# Minibinder mutations against a Caenorhabditis RNase H type-1 domain-containing protein

The target was an RNase H type-1 domain-containing protein from Caenorhabditis.

Target sequence: MYIKRAELSGKASFCQKMTTAVVHVSGYSKPIGLEDHQMCYTAYWGVDHPNSHQAVVEGYLNKVHVELFAARMAIRTAAKQKYSRIIVRCDSRFAYDQIKNSANFARAPEEILHLVASIHDYKKQILVEVEFSEN

Starting minibinder sequence: NKKEKKEKKIEEIFEELEELIEKYDSDDDDKSILKYGVEFAKEIKDPEEFLKKLLRVLKKMLKKDDVKDKEFLKKVIKLIKIILEILKEMKK

Structure prediction before any mutation:
Amino acid sequence: MYIKRAELSGKASFCQKMTTAVVHVSGYSKPIGLEDHQMCYTAYWGVDHPNSHQAVVEGYLNKVHVELFAARMAIRTAAKQKYSRIIVRCDSRFAYDQIKNSANFARAPEEILHLVASIHDYKKQILVEVEFSEN
Amino acid sequence: NKKEKKEKKIEEIFEELEELIEKYDSDDDDKSILKYGVEFAKEIKDPEEFLKKLLRVLKKMLKKDDVKDKEFLKKVIKLIKIILEILKEMKK
Repeated sequence: MYIKRAELSGKASFCQKMTTAVVHVSGYSKPIGLEDHQMCYTAYWGVDHPNSHQAVVEGYLNKVHVELFAARMAIRTAAKQKYSRIIVRCDSRFAYDQIKNSANFARAPEEILHLVASIHDYKKQILVEVEFSEN
Repeated sequence: NKKEKKEKKIEEIFEELEELIEKYDSDDDDKSILKYGVEFAKEIKDPEEFLKKLLRVLKKMLKKDDVKDKEFLKKVIKLIKIILEILKEMKK
């Protein structure tokens, strides 16, 4: 009775219904030589969250594109982990606009077209909300 | 009406593209760019410049060593080129 209700309200039932991920993504570059830079991102899912990490990303020209890459990875991860919703907190208006408004897809640079397409395709599977903080 | 006939042919080619992409056996980002890209192109008023961009991206994908299904991608590229040819003729 109470044990069954506690089990039914446990993580398995709770995770399948109304589960929300909140992820802050940031892109940044580290100098590694006079004119060489390493593109990196941070994905912060919360204190001690197993999905939180930093990574080096190759093939992108600037940190804003890498931020968008991190956003796409977070959205994909949340979808695969069966979250019902993800809130993506962006550092740039560019990443925010690309995630928020599908009309911007037509003007997306070729280098990130696959990221934007992937994000909007995942929005069919998981509720994606996006926030931008201009602090 | 020649313009209406060309518009209907473009619509038919888009439908063929969507069917071809739906049967493509992949769960990766390559399928997403094709599926969402074609869906988006159908919805915009003047898709010519977007389709040119999509075509450039698909051609780059075709040249990569890790292409999963080159024949599928060539078929998609061919259909998009046909749409672009019709769109160019409609502007003349």

All structures and changes in binding described here were computational predictions, and none was verified experimentally.

## Asp29Ser, Tyr36Met and Val57Leu

The candidate carrying Asp29Ser, Tyr36Met and Val57Leu was predicted to bind far worse than the starting design, and no reliable complex emerged. On binder helix 2, Asp29 had formed salt bridges with target Arg72 and Arg76, and Tyr36 had packed against target Phe105, Ala117 and His120. Val57, on helix 3, had rested on target Glu110 and Leu113. Methionine lacks the flat ring that probably suited the Tyr36 site, but the three effects could not be separated.

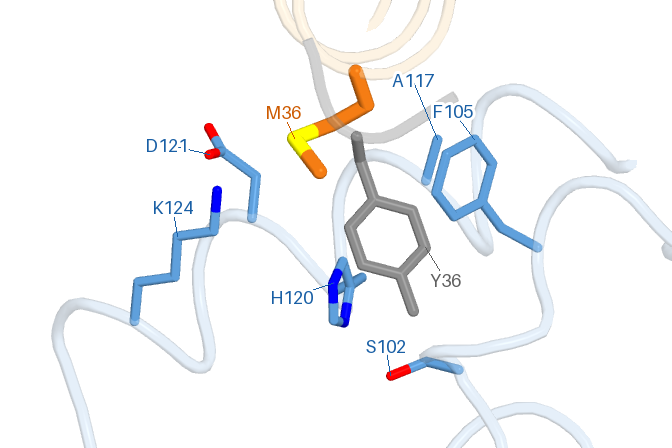
Binder mutation Tyr36Met, with the old side chain in gray, the new one in orange and target residues, including Phe105, Ala117 and His120, in blue. Here and below, any dashes link polar atoms that lie close in one sampled model; the text counts only contacts that most of the models share.

## Ser32Gly, Ile33Phe and Asp66Asn

Combining Ser32Gly, Ile33Phe and Asp66Asn left the ranking essentially unchanged, so the starting sequence remained the working design. Glycine gave up the serine's hydrogen bond to target Asp121, while phenylalanine covered the same target residues as isoleucine: Leu113, His114 and Ala117. Loop position 66 made no lasting contact in either form. A new salt bridge between binder Asp27 and target Lys80 brought no net gain.

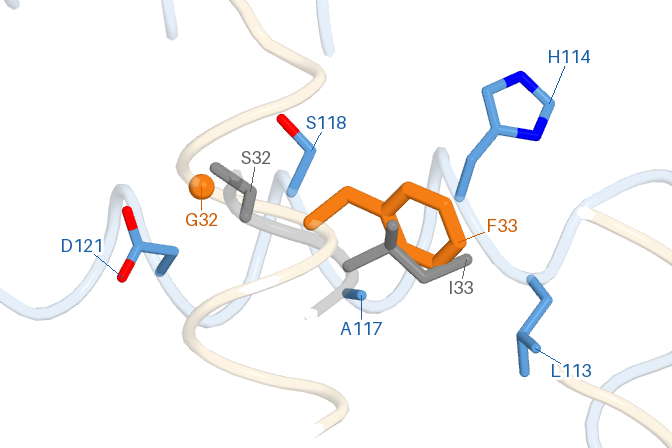
Ile33Phe and Ser32Gly beside target Leu113, His114, Ala117, Ser118 and Asp121.

## Gly37Leu, Phe50Met and Lys53Met

With Gly37Leu, Phe50Met and Lys53Met, the candidate ranked much lower and could not be placed confidently on the target. Binder Gly37 had grazed target Phe105, and Phe50 had packed on Phe105 and Ala106. Binder Lys53 had donated hydrogen bonds to the backbone of target Ala106 and Ala108, which methionine cannot do. That loss, or crowding by leucine, may have contributed.

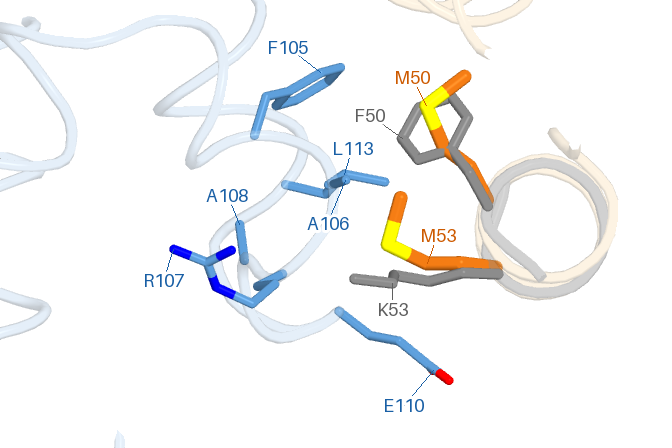
Lys53Met and Phe50Met, superimposed on the earlier design's pose, near target Phe105, Ala106 and Ala108.

## Tyr36His, Phe50Ile and Lys53Asn

Tyr36His, Phe50Ile and Lys53Asn together made the modelled interaction far weaker, leaving the binding position uncertain. Two aromatic residues that had packed on target Phe105 became smaller. Asparagine can donate hydrogen bonds, but it was probably too short to reach the target backbone as lysine had.

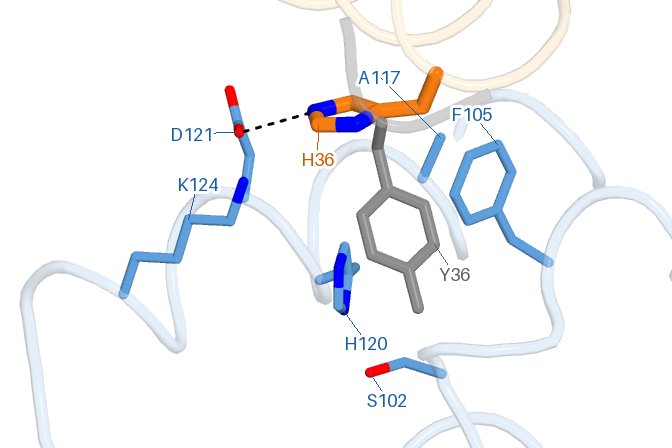
Tyr36His with target Phe105, Ala117 and His120.

## Ser32Gly

Ser32Gly alone ranked about level with the working design and was not retained. The serine had packed on target Ser118 and Asp121 and hydrogen-bonded to the latter, whereas glycine only brushed Ala117 and Asp121. The serine's contacts therefore appeared dispensable.

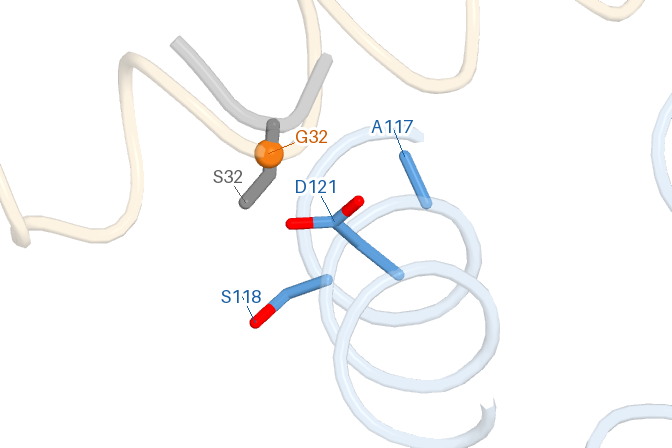
Ser32Gly opposite target Ala117, Ser118 and Asp121.

## Tyr36Phe, Phe40Tyr and Arg56Phe

A candidate with Tyr36Phe, Phe40Tyr and Arg56Phe was predicted to bind much worse and gave no dependable model of the complex. The first two mutations removed a hydroxyl from one ring next to target Phe105 and added one to another. The third eliminated the charge with which binder Arg56, on helix 3, had paired with target Glu110, a role no neutral ring can fill.

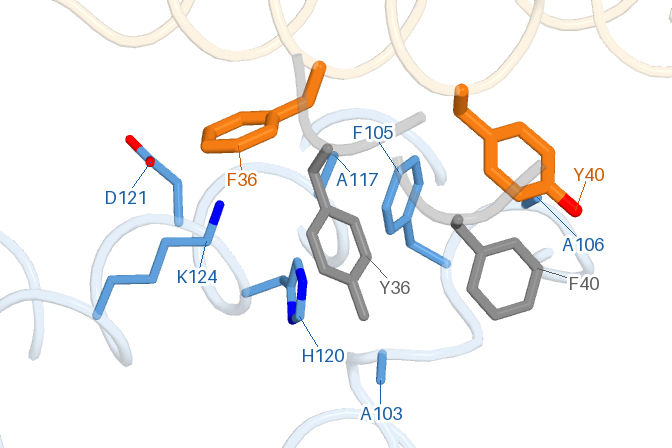
Tyr36Phe and Phe40Tyr near target Phe105, Ala106, Ala117 and His120.

## Asp25Glu

Asp25Glu made the modelled interaction stronger, and this candidate became the working design. The mutation lengthened an acidic side chain in the binder loop before helix 2. Neither residue touched the target consistently, so the contacts did not explain the gain.

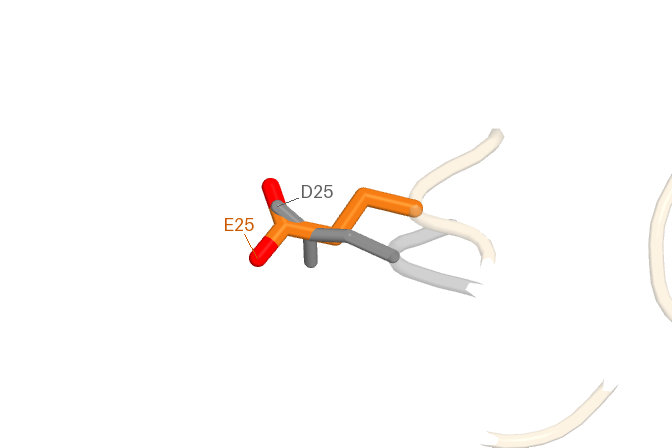
Asp25Glu, with no target residue close enough to be drawn.

## Tyr36Ala, Glu39Tyr and Phe40Glu

The ranking fell steeply with Tyr36Ala, Glu39Tyr and Phe40Glu. Alanine still touched target Phe105 and Ala117 but no longer reached His120, and Tyr39 offered nothing in place of the glutamate's salt bridge with target Lys124. Glu40 put a charge against nonpolar target Phe105 and Ala106, which was probably unfavorable. Binder Ile33 and Val57 also lost some packing, suggesting a wider loosening.

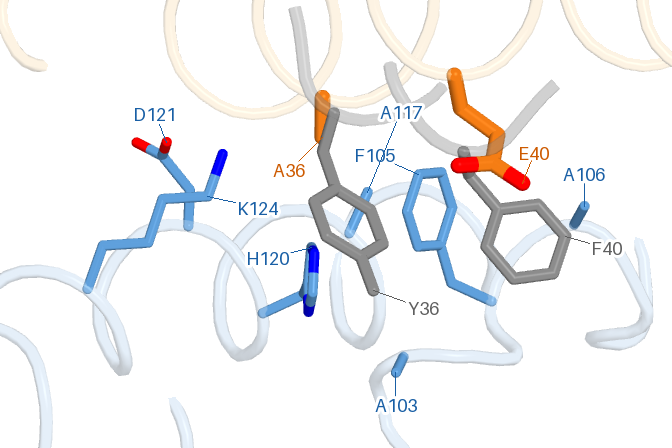
Tyr36Ala and Phe40Glu facing target Phe105, Ala106, Ala117 and His120.

## Ile33Phe and Phe40Val

Pairing Ile33Phe with Phe40Val gave a candidate predicted to bind far worse. Phe33 preserved the contacts of isoleucine, while the smaller Val40 kept target Phe105 but lost Ala106. Binder Val57 lost its packing on target Glu110, and binder Tyr36 gained a hydrogen bond to target His120. These modest shifts did not readily account for so large a drop.

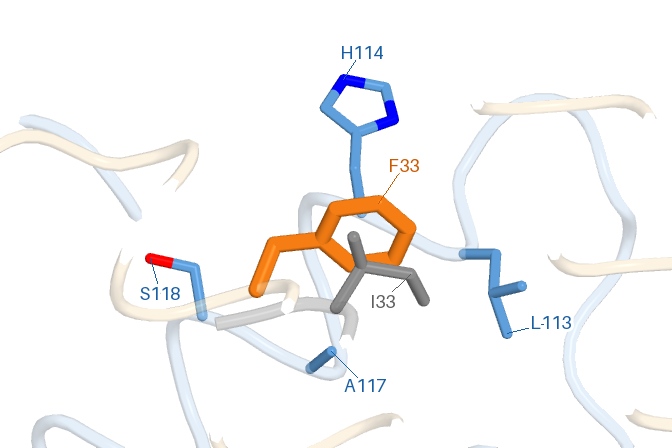
Ile33Phe against target Leu113, His114, Ala117 and Ser118.

## Lys35Arg and Lys53Arg

Lys35Arg and Lys53Arg conserved both charges, yet the modelled interaction became much weaker. On helix 2, Arg35 formed a salt bridge with target Asp121, which lysine had scarcely reached. Arg53 kept the backbone hydrogen bonds but packed on target Arg107 instead of Glu110. The bulkier group may have fitted this site poorly, although it was not tested alone.

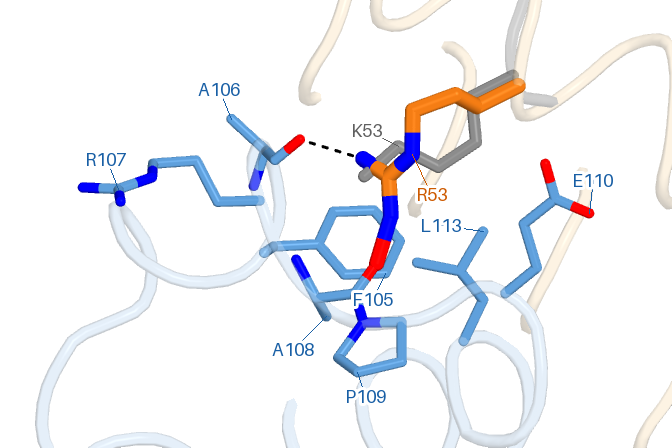
Lys53Arg among target Ala106, Arg107, Ala108 and Glu110.

## Glu15Asp, Ile33Phe and Lys35Arg

The candidate with Glu15Asp, Ile33Phe and Lys35Arg ranked higher, and all three mutations were carried forward. Position 15, on helix 1, had no steady target contact before or after. Phe33 packed on target His114 and Ala117, lost Leu113 and gained a backbone hydrogen bond with Ser118. Arg35 again paired with target Asp121, and binder Asp29 added hydrogen bonds with target Ser118 and Tyr122.

Helix 2 thus appeared more firmly seated, though no single mutation could be credited. The tolerance of Arg35 here also pointed to Lys53Arg as the likelier cause of the preceding loss.

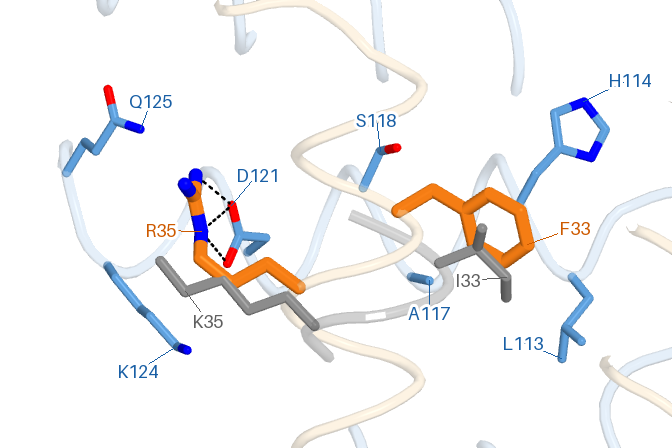
Ile33Phe and Lys35Arg alongside target His114, Ala117, Ser118 and Asp121.

## Gly37Leu, Lys53Gln and Arg56Tyr

Predicted binding was far worse after Gly37Leu, Lys53Gln and Arg56Tyr, and the model settled on no trustworthy arrangement. Two positive charges beside target Glu110 were removed, including the one that had formed a salt bridge. Leucine also added bulk where glycine had sat near target Phe105. Either change could have disturbed the fit.

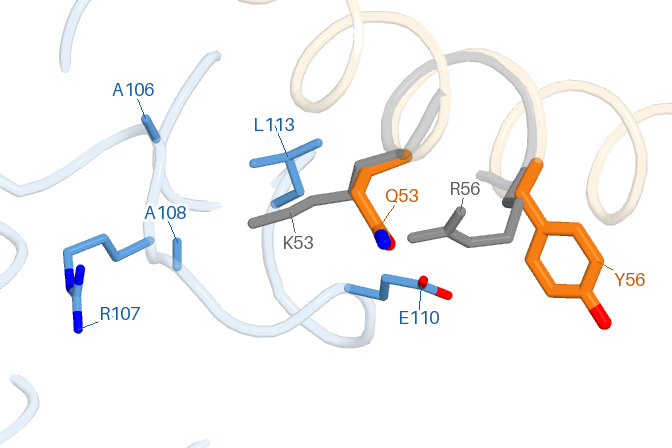
Lys53Gln and Arg56Tyr, overlaid on the earlier design's pose, with target Ala106, Ala108 and Glu110.

## Glu39Gln

Glu39Gln produced no appreciable change in rank and was not adopted. The salt bridge with target Lys124 became a hydrogen bond, and binder Tyr36 gained packing on the same lysine. A neutral polar partner seemed to serve about as well as a charged one here.

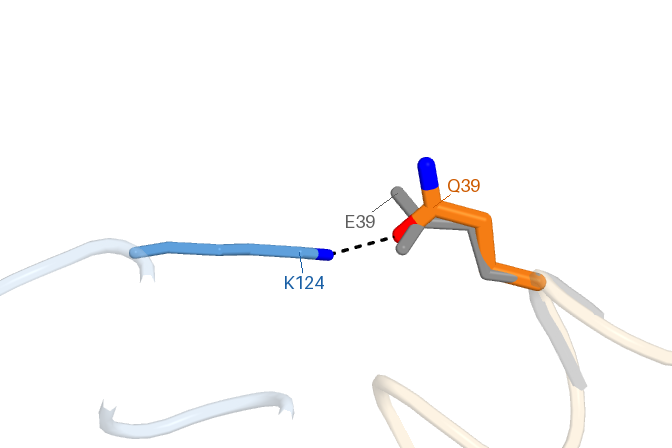
Glu39Gln next to target Lys124.

## Ser32Gly and Gly37Ser

With Ser32Gly and Gly37Ser, the candidate was predicted to bind better and replaced the working design. Gly32 surrendered the serine's hydrogen bonds and packing around target Ser118, Asp121 and Tyr122. Ser37 lightly touched target Ala117 as well as Phe105, possibly filling a small gap.

The contacts explained little, since binder Asp29 and Phe33 also lost backbone hydrogen bonds with target Ser118, and binder Arg35 moved near the like-charged target Lys124. The earlier neutrality of Ser32Gly hinted at a role for Ser37, but that test had used a different background.

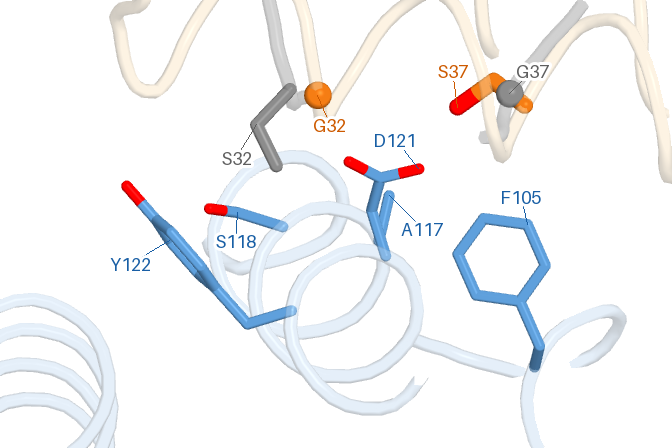
Ser32Gly and Gly37Ser with target Phe105, Ala117, Ser118, Asp121 and Tyr122.

## Phe33His

The single mutation Phe33His made the modelled interaction far weaker, with no credible docked structure. Phenylalanine had packed on target His114 and Ala117. Because isoleucine had also been accommodated there, the site appeared to need a hydrophobic side chain, which the polar histidine ring did not supply.

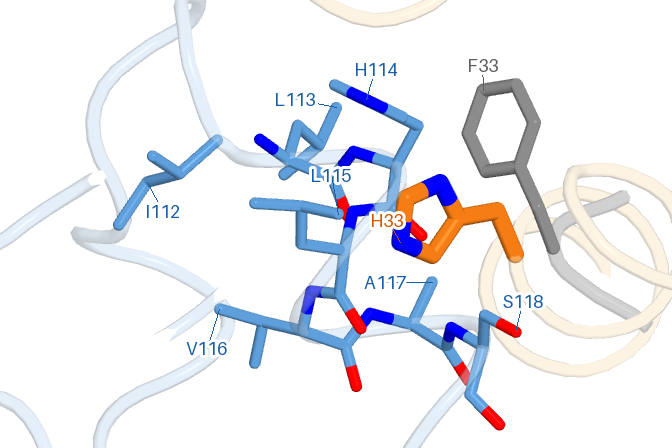
Phe33His, laid onto the earlier design's pose, near target Leu113, His114 and Ala117.

## Phe33Asp, Lys53Tyr and Arg56Pro

Phe33Asp, Lys53Tyr and Arg56Pro sent the candidate far down the ranking, and its placement was unresolved. Aspartate introduced a charge at the hydrophobic contact, and tyrosine removed the amine that had bonded to the target backbone. Proline could not pair with target Glu110 and may also have distorted binder helix 3.

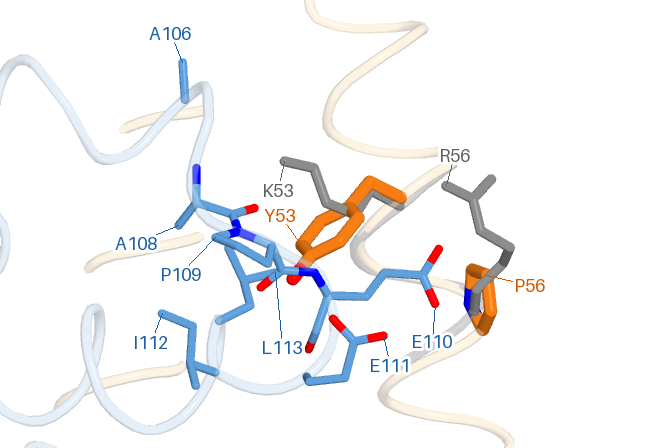
Phe33Asp's companion mutations Lys53Tyr and Arg56Pro, placed on the earlier design's pose, beside target Ala106, Ala108 and Glu110.

## Asp29Gln and Tyr36Phe

Asp29Gln with Tyr36Phe was predicted to bind much worse, and no convincing complex was obtained. Glutamine lacked the charge that had engaged target Arg72 and Arg76. Phenylalanine kept the ring that had packed on target Phe105, Ala117, His120 and Asp121 but lacked the hydroxyl. This second large loss involving Tyr36Phe suggested that the hydroxyl mattered, although neither candidate isolated it.

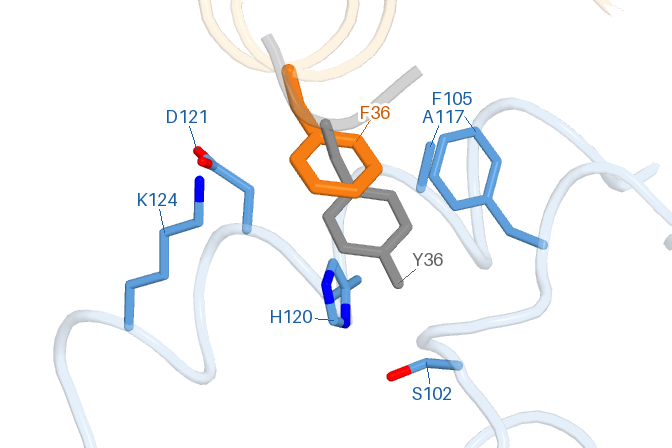
Tyr36Phe surrounded by target Phe105, Ala117, His120 and Asp121.

## Lys53Asn, Leu54Phe and Arg56Trp

The combination of Lys53Asn, Leu54Phe and Arg56Trp ranked far lower and lacked a well-defined binding mode. Helix 3 again lost two long, positive side chains facing target Glu110. Phenylalanine also enlarged a binder residue that had only skimmed target Leu113, possibly straining the local packing.

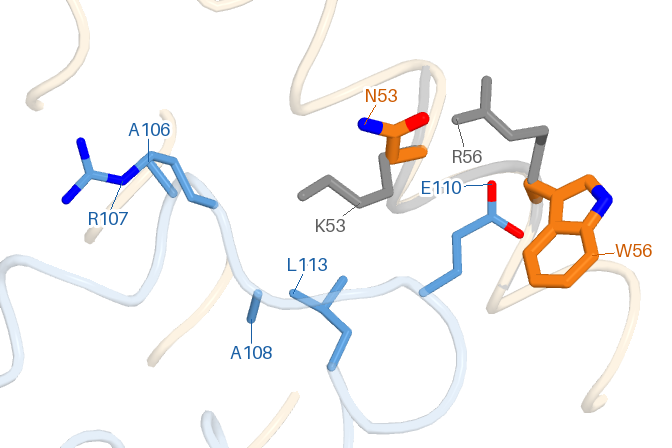
Lys53Asn and Arg56Trp, superimposed on the earlier design's pose, near target Ala106, Ala108, Glu110 and Leu113.

## Asp29Ser, Phe40Val and Lys91Asn

Asp29Ser, Phe40Val and Lys91Asn made the modelled interaction stronger, and all three were kept. Ser29 lost the salt bridges with target Arg72 and Arg76 but hydrogen-bonded to Tyr122 through both side chain and backbone. Neighboring binder Asp28 formed new salt bridges with target Arg76 and Lys80 and a hydrogen bond to Tyr122, apparently taking over the acidic role. Val40 retained only target Phe105, and position 91, on helix 4, remained without steady contact.

Asp29Ser and Phe40Val had each appeared in a much poorer candidate, so their effects probably depended on the accompanying sequence.

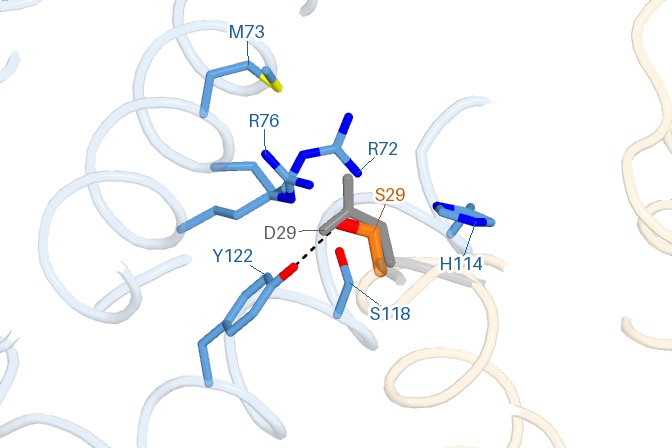
Asp29Ser with target Arg72, Arg76 and Tyr122.

## Final design

This last candidate was the best overall, ranking far higher than the starting design with a confidently predicted interface. It carried Glu15Asp, Asp25Glu, Asp29Ser, Ser32Gly, Ile33Phe, Lys35Arg, Gly37Ser, Phe40Val and Lys91Asn.

Final minibinder sequence: NKKEKKEKKIEEIFDELEELIEKYESDDSDKGFLRYSVEVAKEIKDPEEFLKKLLRVLKKMLKKDDVKDKEFLKKVIKLIKIILEILKEMNK

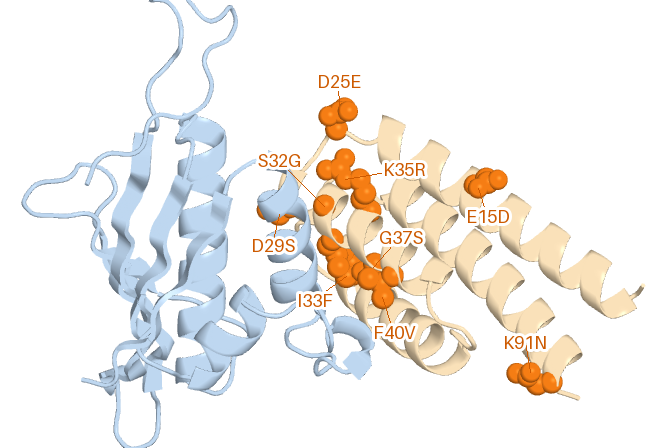
The whole final complex, with the target in pale blue, the binder in pale orange and side chains that differ from the start as orange spheres.

## What the predictions favored

The predictions favored a hydrophobic core contributed by binder helices 2 and 3. Phenylalanine or isoleucine at position 33 covered target Leu113, His114 and Ala117, while Tyr36, Phe50 and a nonpolar residue at 40 gathered around target Phe105. Binder Lys53 bonded to the backbone of target Ala106 and Ala108, and binder Arg56 and Lys60 paired with target Glu110.

Around this core, the favored designs offered an acidic residue at 28 or 29 to the basic patch around target Arg76, arginine at 35 to target Asp121, and glutamate or glutamine at 39 to target Lys124. Small residues suited binder positions 32 and 37.

The clearest thing to avoid was a polar side chain at binder position 33. Every candidate that replaced Tyr36, Phe50, Lys53 or Arg56, or put leucine at 37, was also predicted to bind far worse, although those mutations were only ever tested in combinations.